# Fitting a nanobody to a DUF952 protein

The starting design is a nanobody (VHH) of 125 residues, and its target is a DUF952 domain-containing protein from Alphaproteobacteria. At the outset the nanobody has no reliably predicted position on the target, so there is no interface to inspect yet.

Target sequence, which may be one domain of the protein: MTTKTAFRLATPDRWSEVMAAGSFAGDPHDVADGFIHLSAADQVEGTLVKHYNDHERLLLVEIDLSALGETVVWEKSRGGALFPHVYGEIPVSAVRGMRHVRRNEEGDWILPADLESRS

Starting nanobody: QVQLQESGGGTVQPGGSLKLSCSAAPEVVEISPILGWFRQAPGQEREFVAGIIWKVGTAYYADSVKGRFTISRDNAMNAVYLQMNSVKAEDTAVYYCAAKKSVSLDFSPEKFRYWGQGTQVTVSS

The two are predicted to dock like this:
Amino acid sequence: MTTKTAFRLATPDRWSEVMAAGSFAGDPHDVADGFIHLSAADQVEGTLVKHYNDHERLLLVEIDLSALGETVVWEKSRGGALFPHVYGEIPVSAVRGMRHVRRNEEGDWILPADLESRS
Amino acid sequence: QVQLQESGGGTVQPGGSLKLSCSAAPEVVEISPILGWFRQAPGQEREFVAGIIWKVGTAYYADSVKGRFTISRDNAMNAVYLQMNSVKAEDTAVYYCAAKKSVSLDFSPEKFRYWGQGTQVTVSS
């Protein structure tokens, strides 16, 4: 069994609600698709650019995929690449960490350097 | 357009067995990560019986039916089943197939978007 990590982007306010509830059941777009979207380490920047154009700061939430077991299915998404999809809730006990991400002065997202080493 | 259709209801003696089927329209299965069974006895509210995560087959049960009922699904037939074993008088109810658009494990009836018409199960004493 290989331990793997994937990531969820969220506003701090939204993630506070999740932590208080004890689990994450998805945002409206996850409900529309029927599963929770996560990003692999090398997909985080693409997700930021495509879906978070109007944000300056977000939380990058690290999820332990091994804690989610067979509910994680890697499937093709837009662009043809495989993305981790979660067919179930994500309990807060699966959260390994949370880090802030923000834009630099040029408007580019600054990501933690160690994302891929942790996946 | 029929979205969920139950079948297999009937009369069964206490301790007997019965298998319910639910046929789901392809579009319901496509957008509904969880399908399940509810039941409603006369004068009672609908109560959760069993649920299944369609994609991966993980099953959930109400405490009152654990060990006696089994939920399963057939991806090719777009069908969900409820195998009812060791039935009791208290299992008498109309059984409904239902589907929800969220992976939430809140099995309250108001969280389910799609409902079948129901099939009667009667455990005769």
């Amino acid at each position: 069994m290989t331990t793997k990590t994937a990531f969820r982007l969220a506003t701090p306010d939204r993630w506070s609600e999740v932590m208080a509830a004890g689990s994450f059941a998805g945002d409206p777009h996850d409900v529309a698709d029927g599963f929770i979207h996560l990003s692999a380490a090398d997909q985080v920047e693409g997700t930021l650019v495509k879906h978070y154009n109007d944000h300056e700061r977000l939380l990058l939430v690290e999820i332990d995929l091994s804690a989610l077991g067979e509910t994680v299915v890697w499937e093709k998404s837009r662009g043809g690449a495989l993305f981790p999809h979660v067919y179930g809730e994500i309990p807060v006990s699966a959260v390994r960490g949370m880090r802030h991400v923000r834009r630099n002065e040029e408007g580019d997202w600054i990501l933690p350097a160690d994302l891929e080493s942790r996946s | 357009q029929v979205q969920l259709q139950e079948s297999g209801g009937g009369t069964v003696q206490p301790g007997g067995s019965l298998k319910l089927s639910c046929s789901a329209a392809p579009e319901v299965v496509e957008i509904s990560p969880i399908l399940g069974w509810f039941r409603q006895a006369p004068g009672q509210e609908r109560e959760f019986v069993a649920g299944i995560i369609w994609k991966v087959g993980t099953a959930y049960y109400a405490d009152s039916v654990k060990g006696r009922f089994t939920i399963s699904r057939d991806n090719a037939m777009n069908a969900v089943y409820l195998q009812m074993n060791s039935v009791k008088a208290e299992d008498t109810a109309v059984y409904y197939c239902a589907a929800k658009k969220s992976v939430s494990l809140d099995f309250s009836p108001e969280k389910f978007r799609y409902w079948g018409q129901g099939t009667q199960v009667t455990v005769s004493s």

All structures and outcomes here come from computation, and however plausible they are, none has been measured. Residues are numbered sequentially along each chain, not by an antibody numbering scheme. Each step makes one or more substitutions in the template, meaning the best design so far, and is compared with that template. Substitutions are always in the nanobody, whose binding loops are CDR1, CDR2 and CDR3.

## 1. K101Y

Replacing K101 in CDR3 with tyrosine decreases predicted affinity. The substitution trades a flexible, positively charged side chain for an aromatic ring, a type of group that is common in antibody interfaces. Neither version settles into a definite position on the target, however, so no particular contact can explain the decrease. The starting design remains the template.

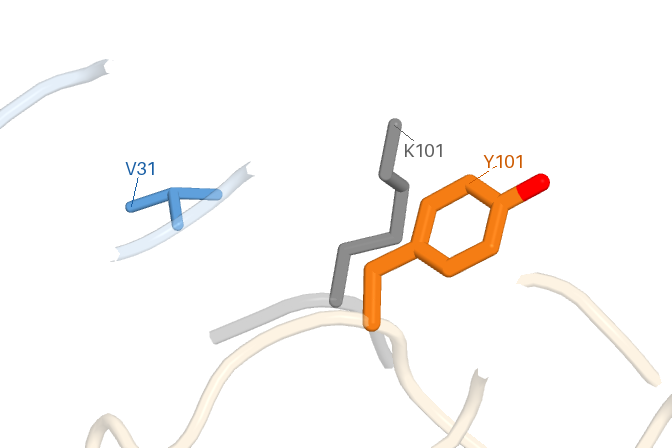
K101Y is shown near the target's V31, with the old side chain in gray, the new one in orange and target residues in blue. Throughout, dashed lines are the polar contacts of just the one model drawn; the text counts only contacts that most of the models share.

## 2. S104Q

With S104Q, also in CDR3, predicted affinity decreases. Glutamine is polar like serine but considerably longer. The nanobody's placement is uncertain both before and after, which leaves the structural cause unknown. The template keeps its serine.

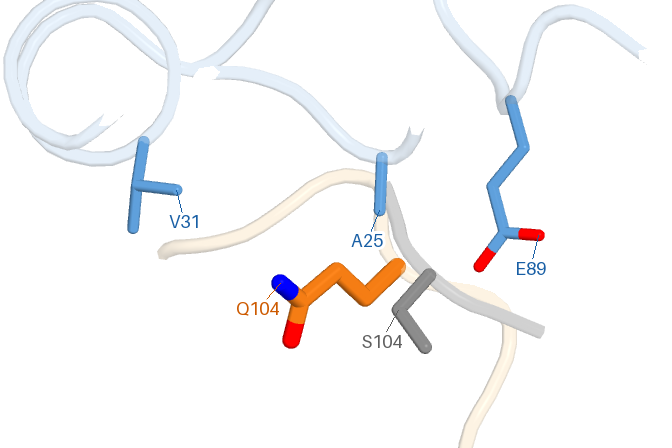
S104Q is shown with the target's A25, V31 and E89.

## 3. D106K

D106K leaves predicted affinity about the same. This reverses a charge in CDR3, which could matter a good deal if the residue faced a charged partner. With no dependable binding geometry for either version, there is no such partner to point to. The substitution is not carried forward.

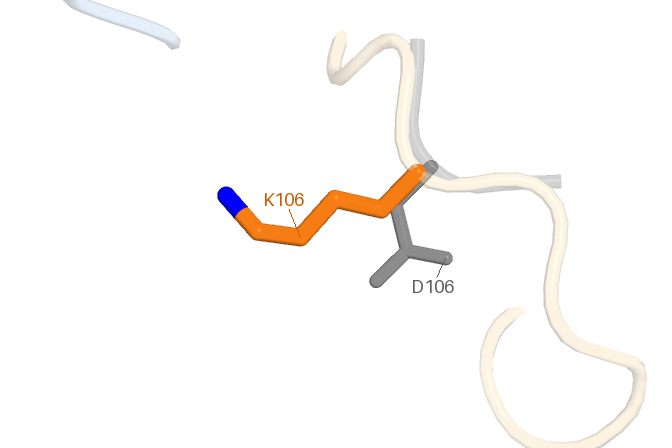
D106K is shown with no target residue close enough to be drawn.

## 4. L105F

Predicted affinity increases when L105 in CDR3 becomes phenylalanine. The nanobody now takes up a defined position, with F105 resting against the target's G88 and E89 and its backbone forming a hydrogen bond to E89.

Glycine has no side chain, so the loop around the target's G88 can offer exposed backbone as a packing surface. A flat ring plausibly covers that surface better than branched leucine does. The L105F design becomes the template.

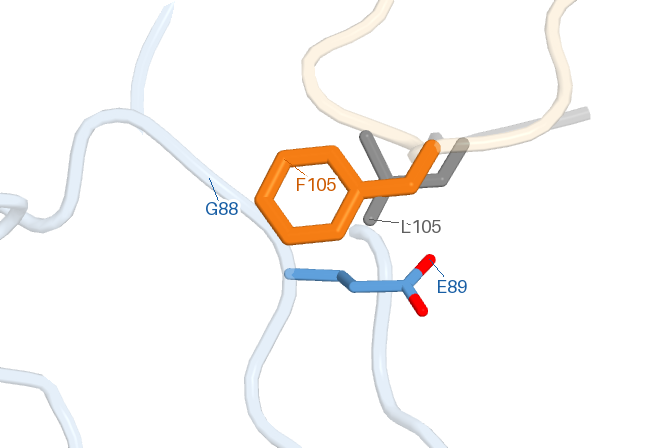
L105F is shown beside the target's G88 and E89.

## 5. V56Y

V56Y, in CDR2, brings a large decrease in predicted affinity. In the template, V56 only grazes the target's E70 and V73. With tyrosine there, the nanobody as a whole can no longer be placed reliably.

A light contact can look like spare room, but the ring may be too large for this spot or may disturb the shape of CDR2. The template is unchanged.

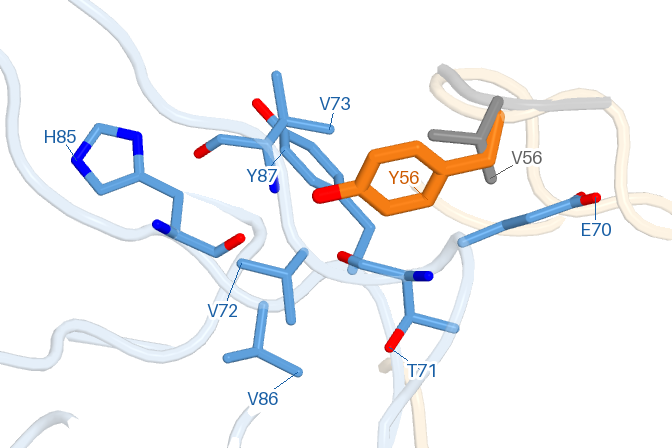
V56Y is laid onto the earlier design's pose, among target residues that include E70, V73 and Y87.

## 6. V56K

Lysine at the same position, V56K, also decreases predicted affinity sharply. Valine's glancing contacts with the target's E70 and V73 give way to an uncertain placement of the whole nanobody.

A positive charge near E70 might seem attractive, but being close to an acid does not guarantee a salt bridge. Tyrosine and lysine differ chemically and both reach much farther than valine, which suggests that position 56 suits a compact side chain. V56 stays.

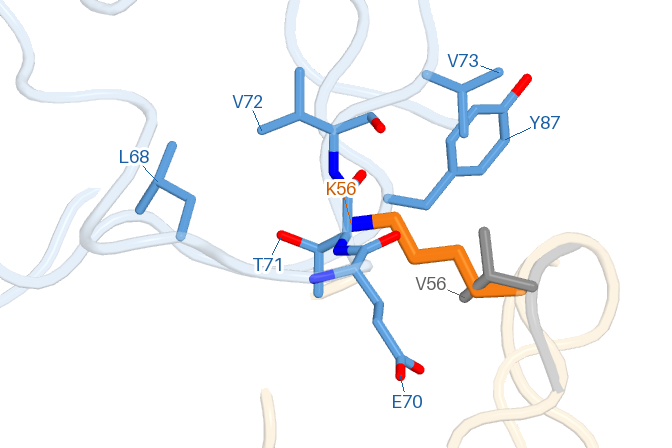
V56K is laid onto the earlier design's pose, with nearby target residues including E70, T71, V73 and Y87.

## 7. S104V

Predicted affinity falls steeply with S104V. The template's serine brushes the target's A25 and E89, whereas the valine variant has no well-defined bound position.

Valine removes a hydroxyl and adds a branch close to the backbone. Since polar glutamine also lowered predicted affinity in step 2, though in an earlier template, polarity alone is unlikely to be the explanation. Serine's small size, or the loop shape it permits, may matter more. It remains in the template.

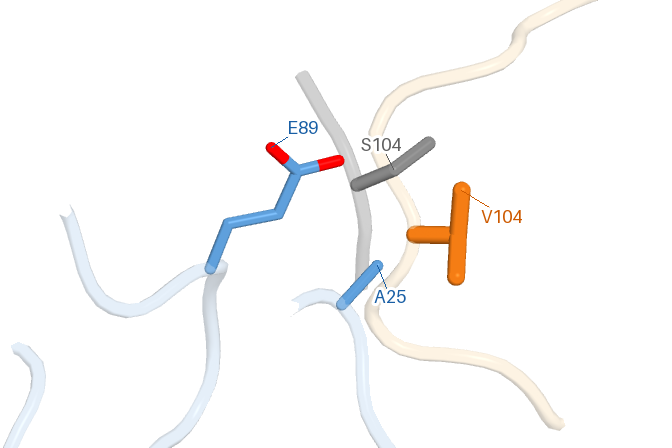
S104V is shown with the target's A25 and E89.

## 8. V103Y

Changing V103 in CDR3 to tyrosine causes a large decrease in predicted affinity. The valine nestles against the target's A25, I36, Y87 and G88, and its backbone hydrogen-bonds to the backbone of E89. With tyrosine, the model no longer finds a convincing arrangement of the two proteins.

This largely nonpolar patch appears well matched to a small hydrophobic group. A bulky ring could hold the chains too far apart for their backbones to pair. The template retains V103.

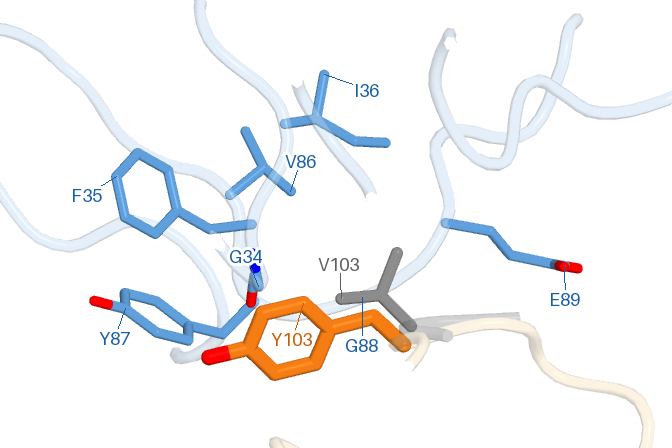
V103Y is laid onto the earlier design's pose, near target residues including I36, Y87, G88 and E89.

## 9. T58V

T58V, in CDR2, increases predicted affinity. Threonine forms a hydrogen bond to the target's E70, while valine makes only slight contact with that residue. Elsewhere, the nanobody's P33 loses its packing against the target's G34.

These contact changes do not explain the gain. Valine is nearly threonine's shape, with a methyl in place of the hydroxyl, and one possibility is that the hydrogen bond was worth little because it competed with water. T58V joins L105F in the template.

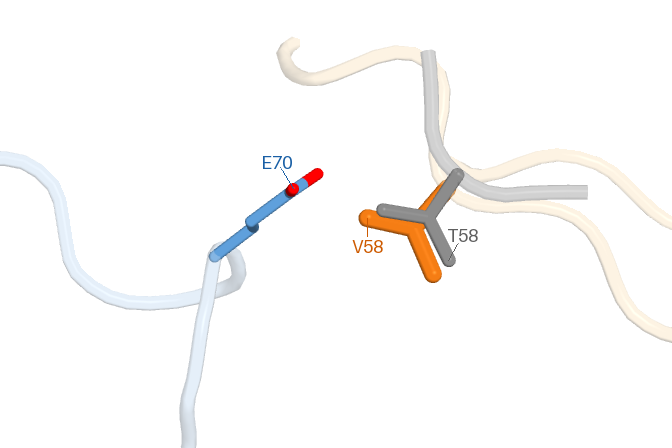
T58V is shown next to the target's E70.

## 10. I31L + F105Y

Together, I31L in CDR1 and F105Y in CDR3 increase predicted affinity. The nanobody's residue 31 makes no lasting contact with the target as either isoleucine or leucine. Y105 preserves the packing against the target's G88 and E89, along with the hydrogen bond from its own backbone, and its hydroxyl now also bonds to the backbone of E89.

That new bond is an appealing explanation, since tyrosine adds it without giving up the ring. I31L could still act through loop shape, and the pair does not tell us how to divide the credit. Both substitutions enter the template.

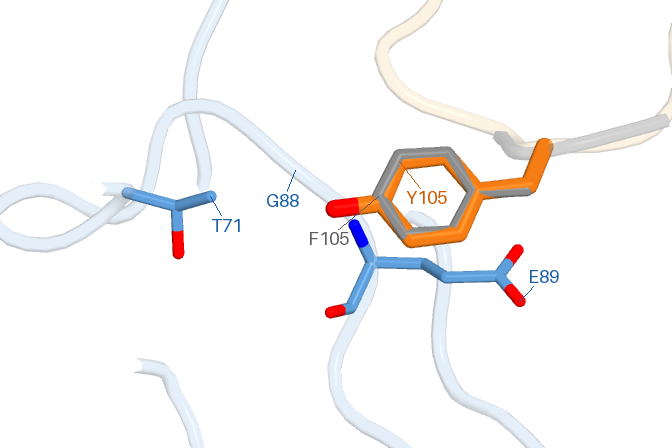
F105Y is shown with the target's T71, G88 and E89.

## 11. I53G + V103L

The pairing of I53G in CDR2 with V103L in CDR3 greatly decreases predicted affinity. I53 lies against the target's Y87, and glycine gives up that contact. L103 keeps valine's backbone hydrogen bond to the target's E89 and its packing with A25, I36 and G88, but it now meets G34 and F35 and no longer Y87.

Both positions therefore let go of the target's Y87, which may be the main cost. Glycine could also loosen CDR2, and neither substitution is tested alone. The template stays as it was.

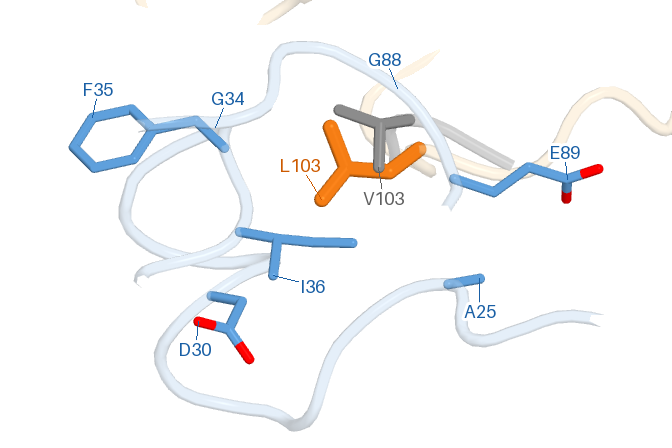
V103L is shown among target residues including A25, G34, F35, I36, G88 and E89.

## 12. K101F + Y105K

A large decrease in predicted affinity follows K101F + Y105K, both in CDR3. In the template, K101 lightly touches the target's V31, while Y105 packs against G88 and E89 and hydrogen-bonds to the latter. The variant has no dependable position on the target.

Lysine lacks the flat face of Y105, which may outweigh any attraction to E89. Yet an aromatic residue at 101 was also unfavorable in step 1, so either substitution could contribute. Neither is kept.

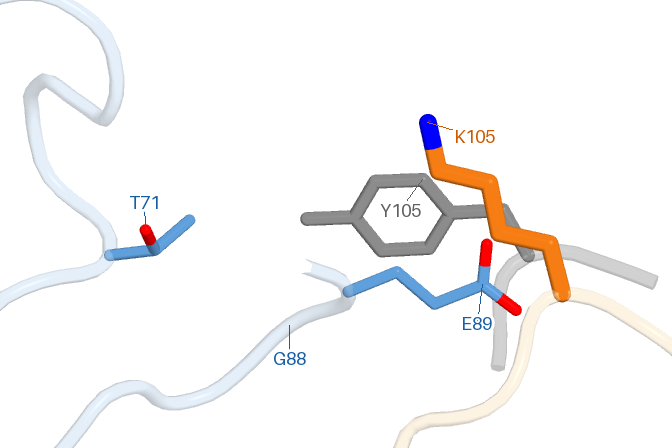
Y105K is shown with the target's T71, G88 and E89.

## 13. S104L + Y105F

With S104L + Y105F in CDR3, predicted affinity decreases markedly. The nanobody's placement becomes uncertain, so neither S104's light contacts with the target's A25 and E89 nor Y105's interactions with G88 and E89 have a reliable counterpart.

Phenylalanine at 105 supported a defined complex in earlier templates, while each previous enlargement of S104 was unfavorable. That makes leucine the likelier cause, although losing the tyrosine hydroxyl may add to the cost. The template keeps S104 and Y105.

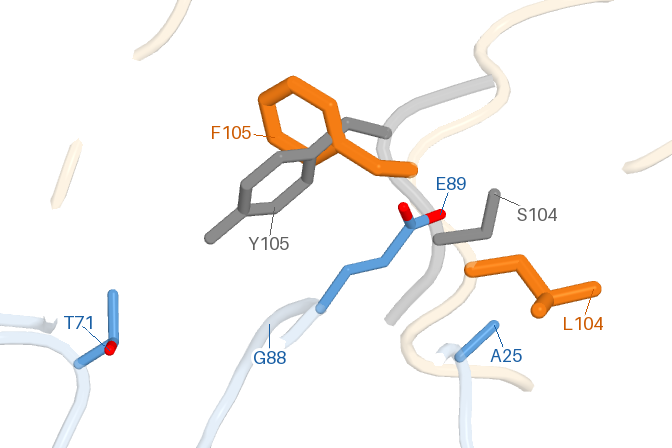
S104L + Y105F is shown with the target's A25, T71, G88 and E89.

## 14. A59T

Predicted affinity is essentially unchanged by A59T in CDR2. Neither alanine nor threonine makes a persistent contact with the target, so the added hydroxyl and methyl appear to have nothing there to engage. The template retains alanine.

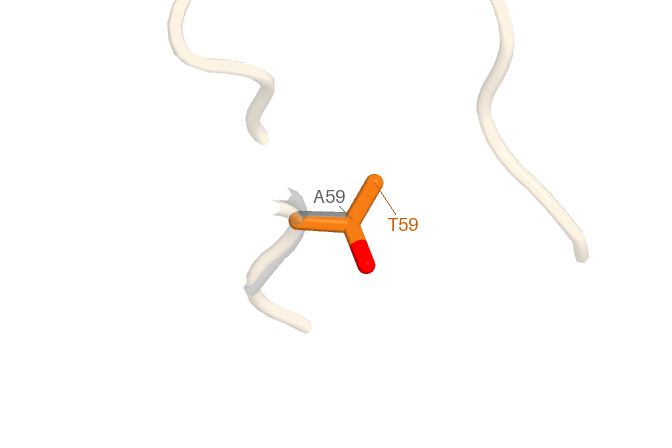
A59T is shown with no target residue near enough to appear.

## 15. K111Q

K111Q, in CDR3, makes little difference to predicted affinity. The residue has no consistent target contact before or after, which fits the indifference to losing its positive charge. The substitution is not adopted.

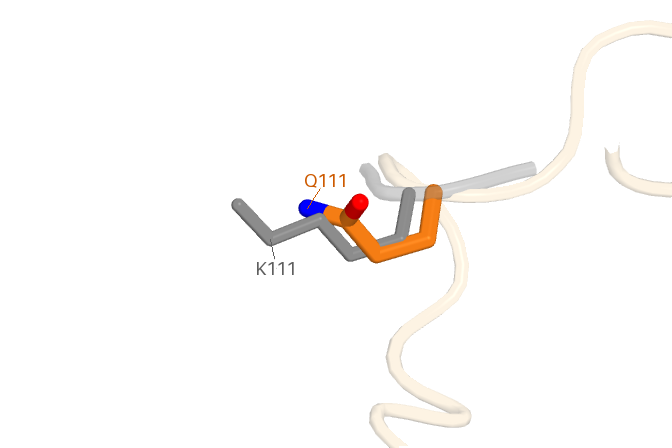
K111Q is shown without target residues, as none lies close enough.

## 16. Y105D

Substituting aspartate for the CDR3 tyrosine, Y105D, produces a large decrease in predicted affinity. Y105 covers the target's G88 and E89 and hydrogen-bonds to E89, but the aspartate variant cannot be placed with confidence.

Aspartate removes the ring and would put a negative charge near the target's glutamate. Since leucine and the lysine-containing variant also lack a defined bound position, the missing ring is probably at least part of the cause. The template keeps Y105.

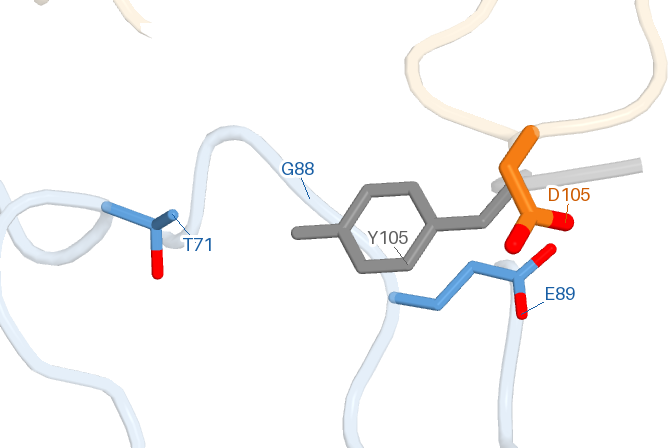
Y105D is shown beside the target's T71, G88 and E89.

## The resulting design

The best design is the template from step 10, which differs from the start by I31L + T58V + L105Y. Its predicted affinity is far higher than that of the starting design, and its modelled interface is moderately confident.

Final nanobody: QVQLQESGGGTVQPGGSLKLSCSAAPEVVELSPILGWFRQAPGQEREFVAGIIWKVGVAYYADSVKGRFTISRDNAMNAVYLQMNSVKAEDTAVYYCAAKKSVSYDFSPEKFRYWGQGTQVTVSS

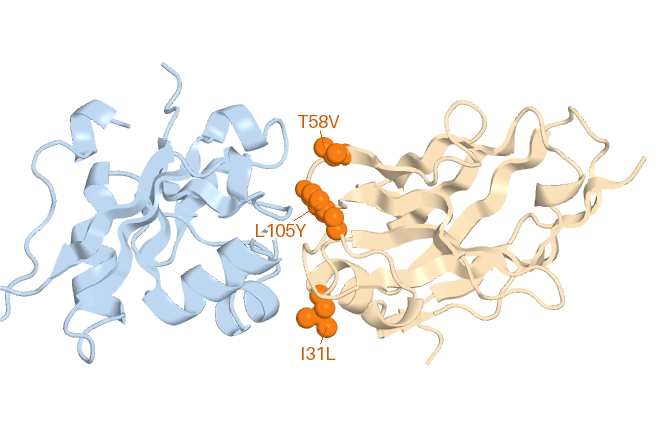
The whole final complex is shown with the target in pale blue, the nanobody in pale orange and the side chains that differ from the start as orange spheres.

## What the predictions favor for this target

The modelled interface centers on the target's loop from Y87 to E89, which the nanobody holds mainly through CDR3. At nanobody position 103, the predictions favor a compact hydrophobic side chain: valine fits against the target's A25, I36, Y87 and G88 while its backbone pairs with that of E89. At 105 they favor an aromatic ring over G88 and E89, with tyrosine also offering a hydrogen bond to the E89 backbone. Between the two, serine is preferred at 104.

CDR2 supplies the rest. Hydrophobic I53 rests on the target's Y87. K55 packs against the target's V73 and Y87 and forms a salt bridge with E75, which suggests a role for a long, positive side chain, though no step varies it. Valine is favored at 56 and also at 58, where it packs against the target's E70 in the final model.

The predictions argue against larger side chains at nanobody positions 56, 103 and 104, against replacing the ring at 105 with a charged group, and against giving up contact with the target's Y87. More tentatively, they disfavor an aromatic residue at 101. The substitutions tried at 59, 106 and 111 offer no predicted gain.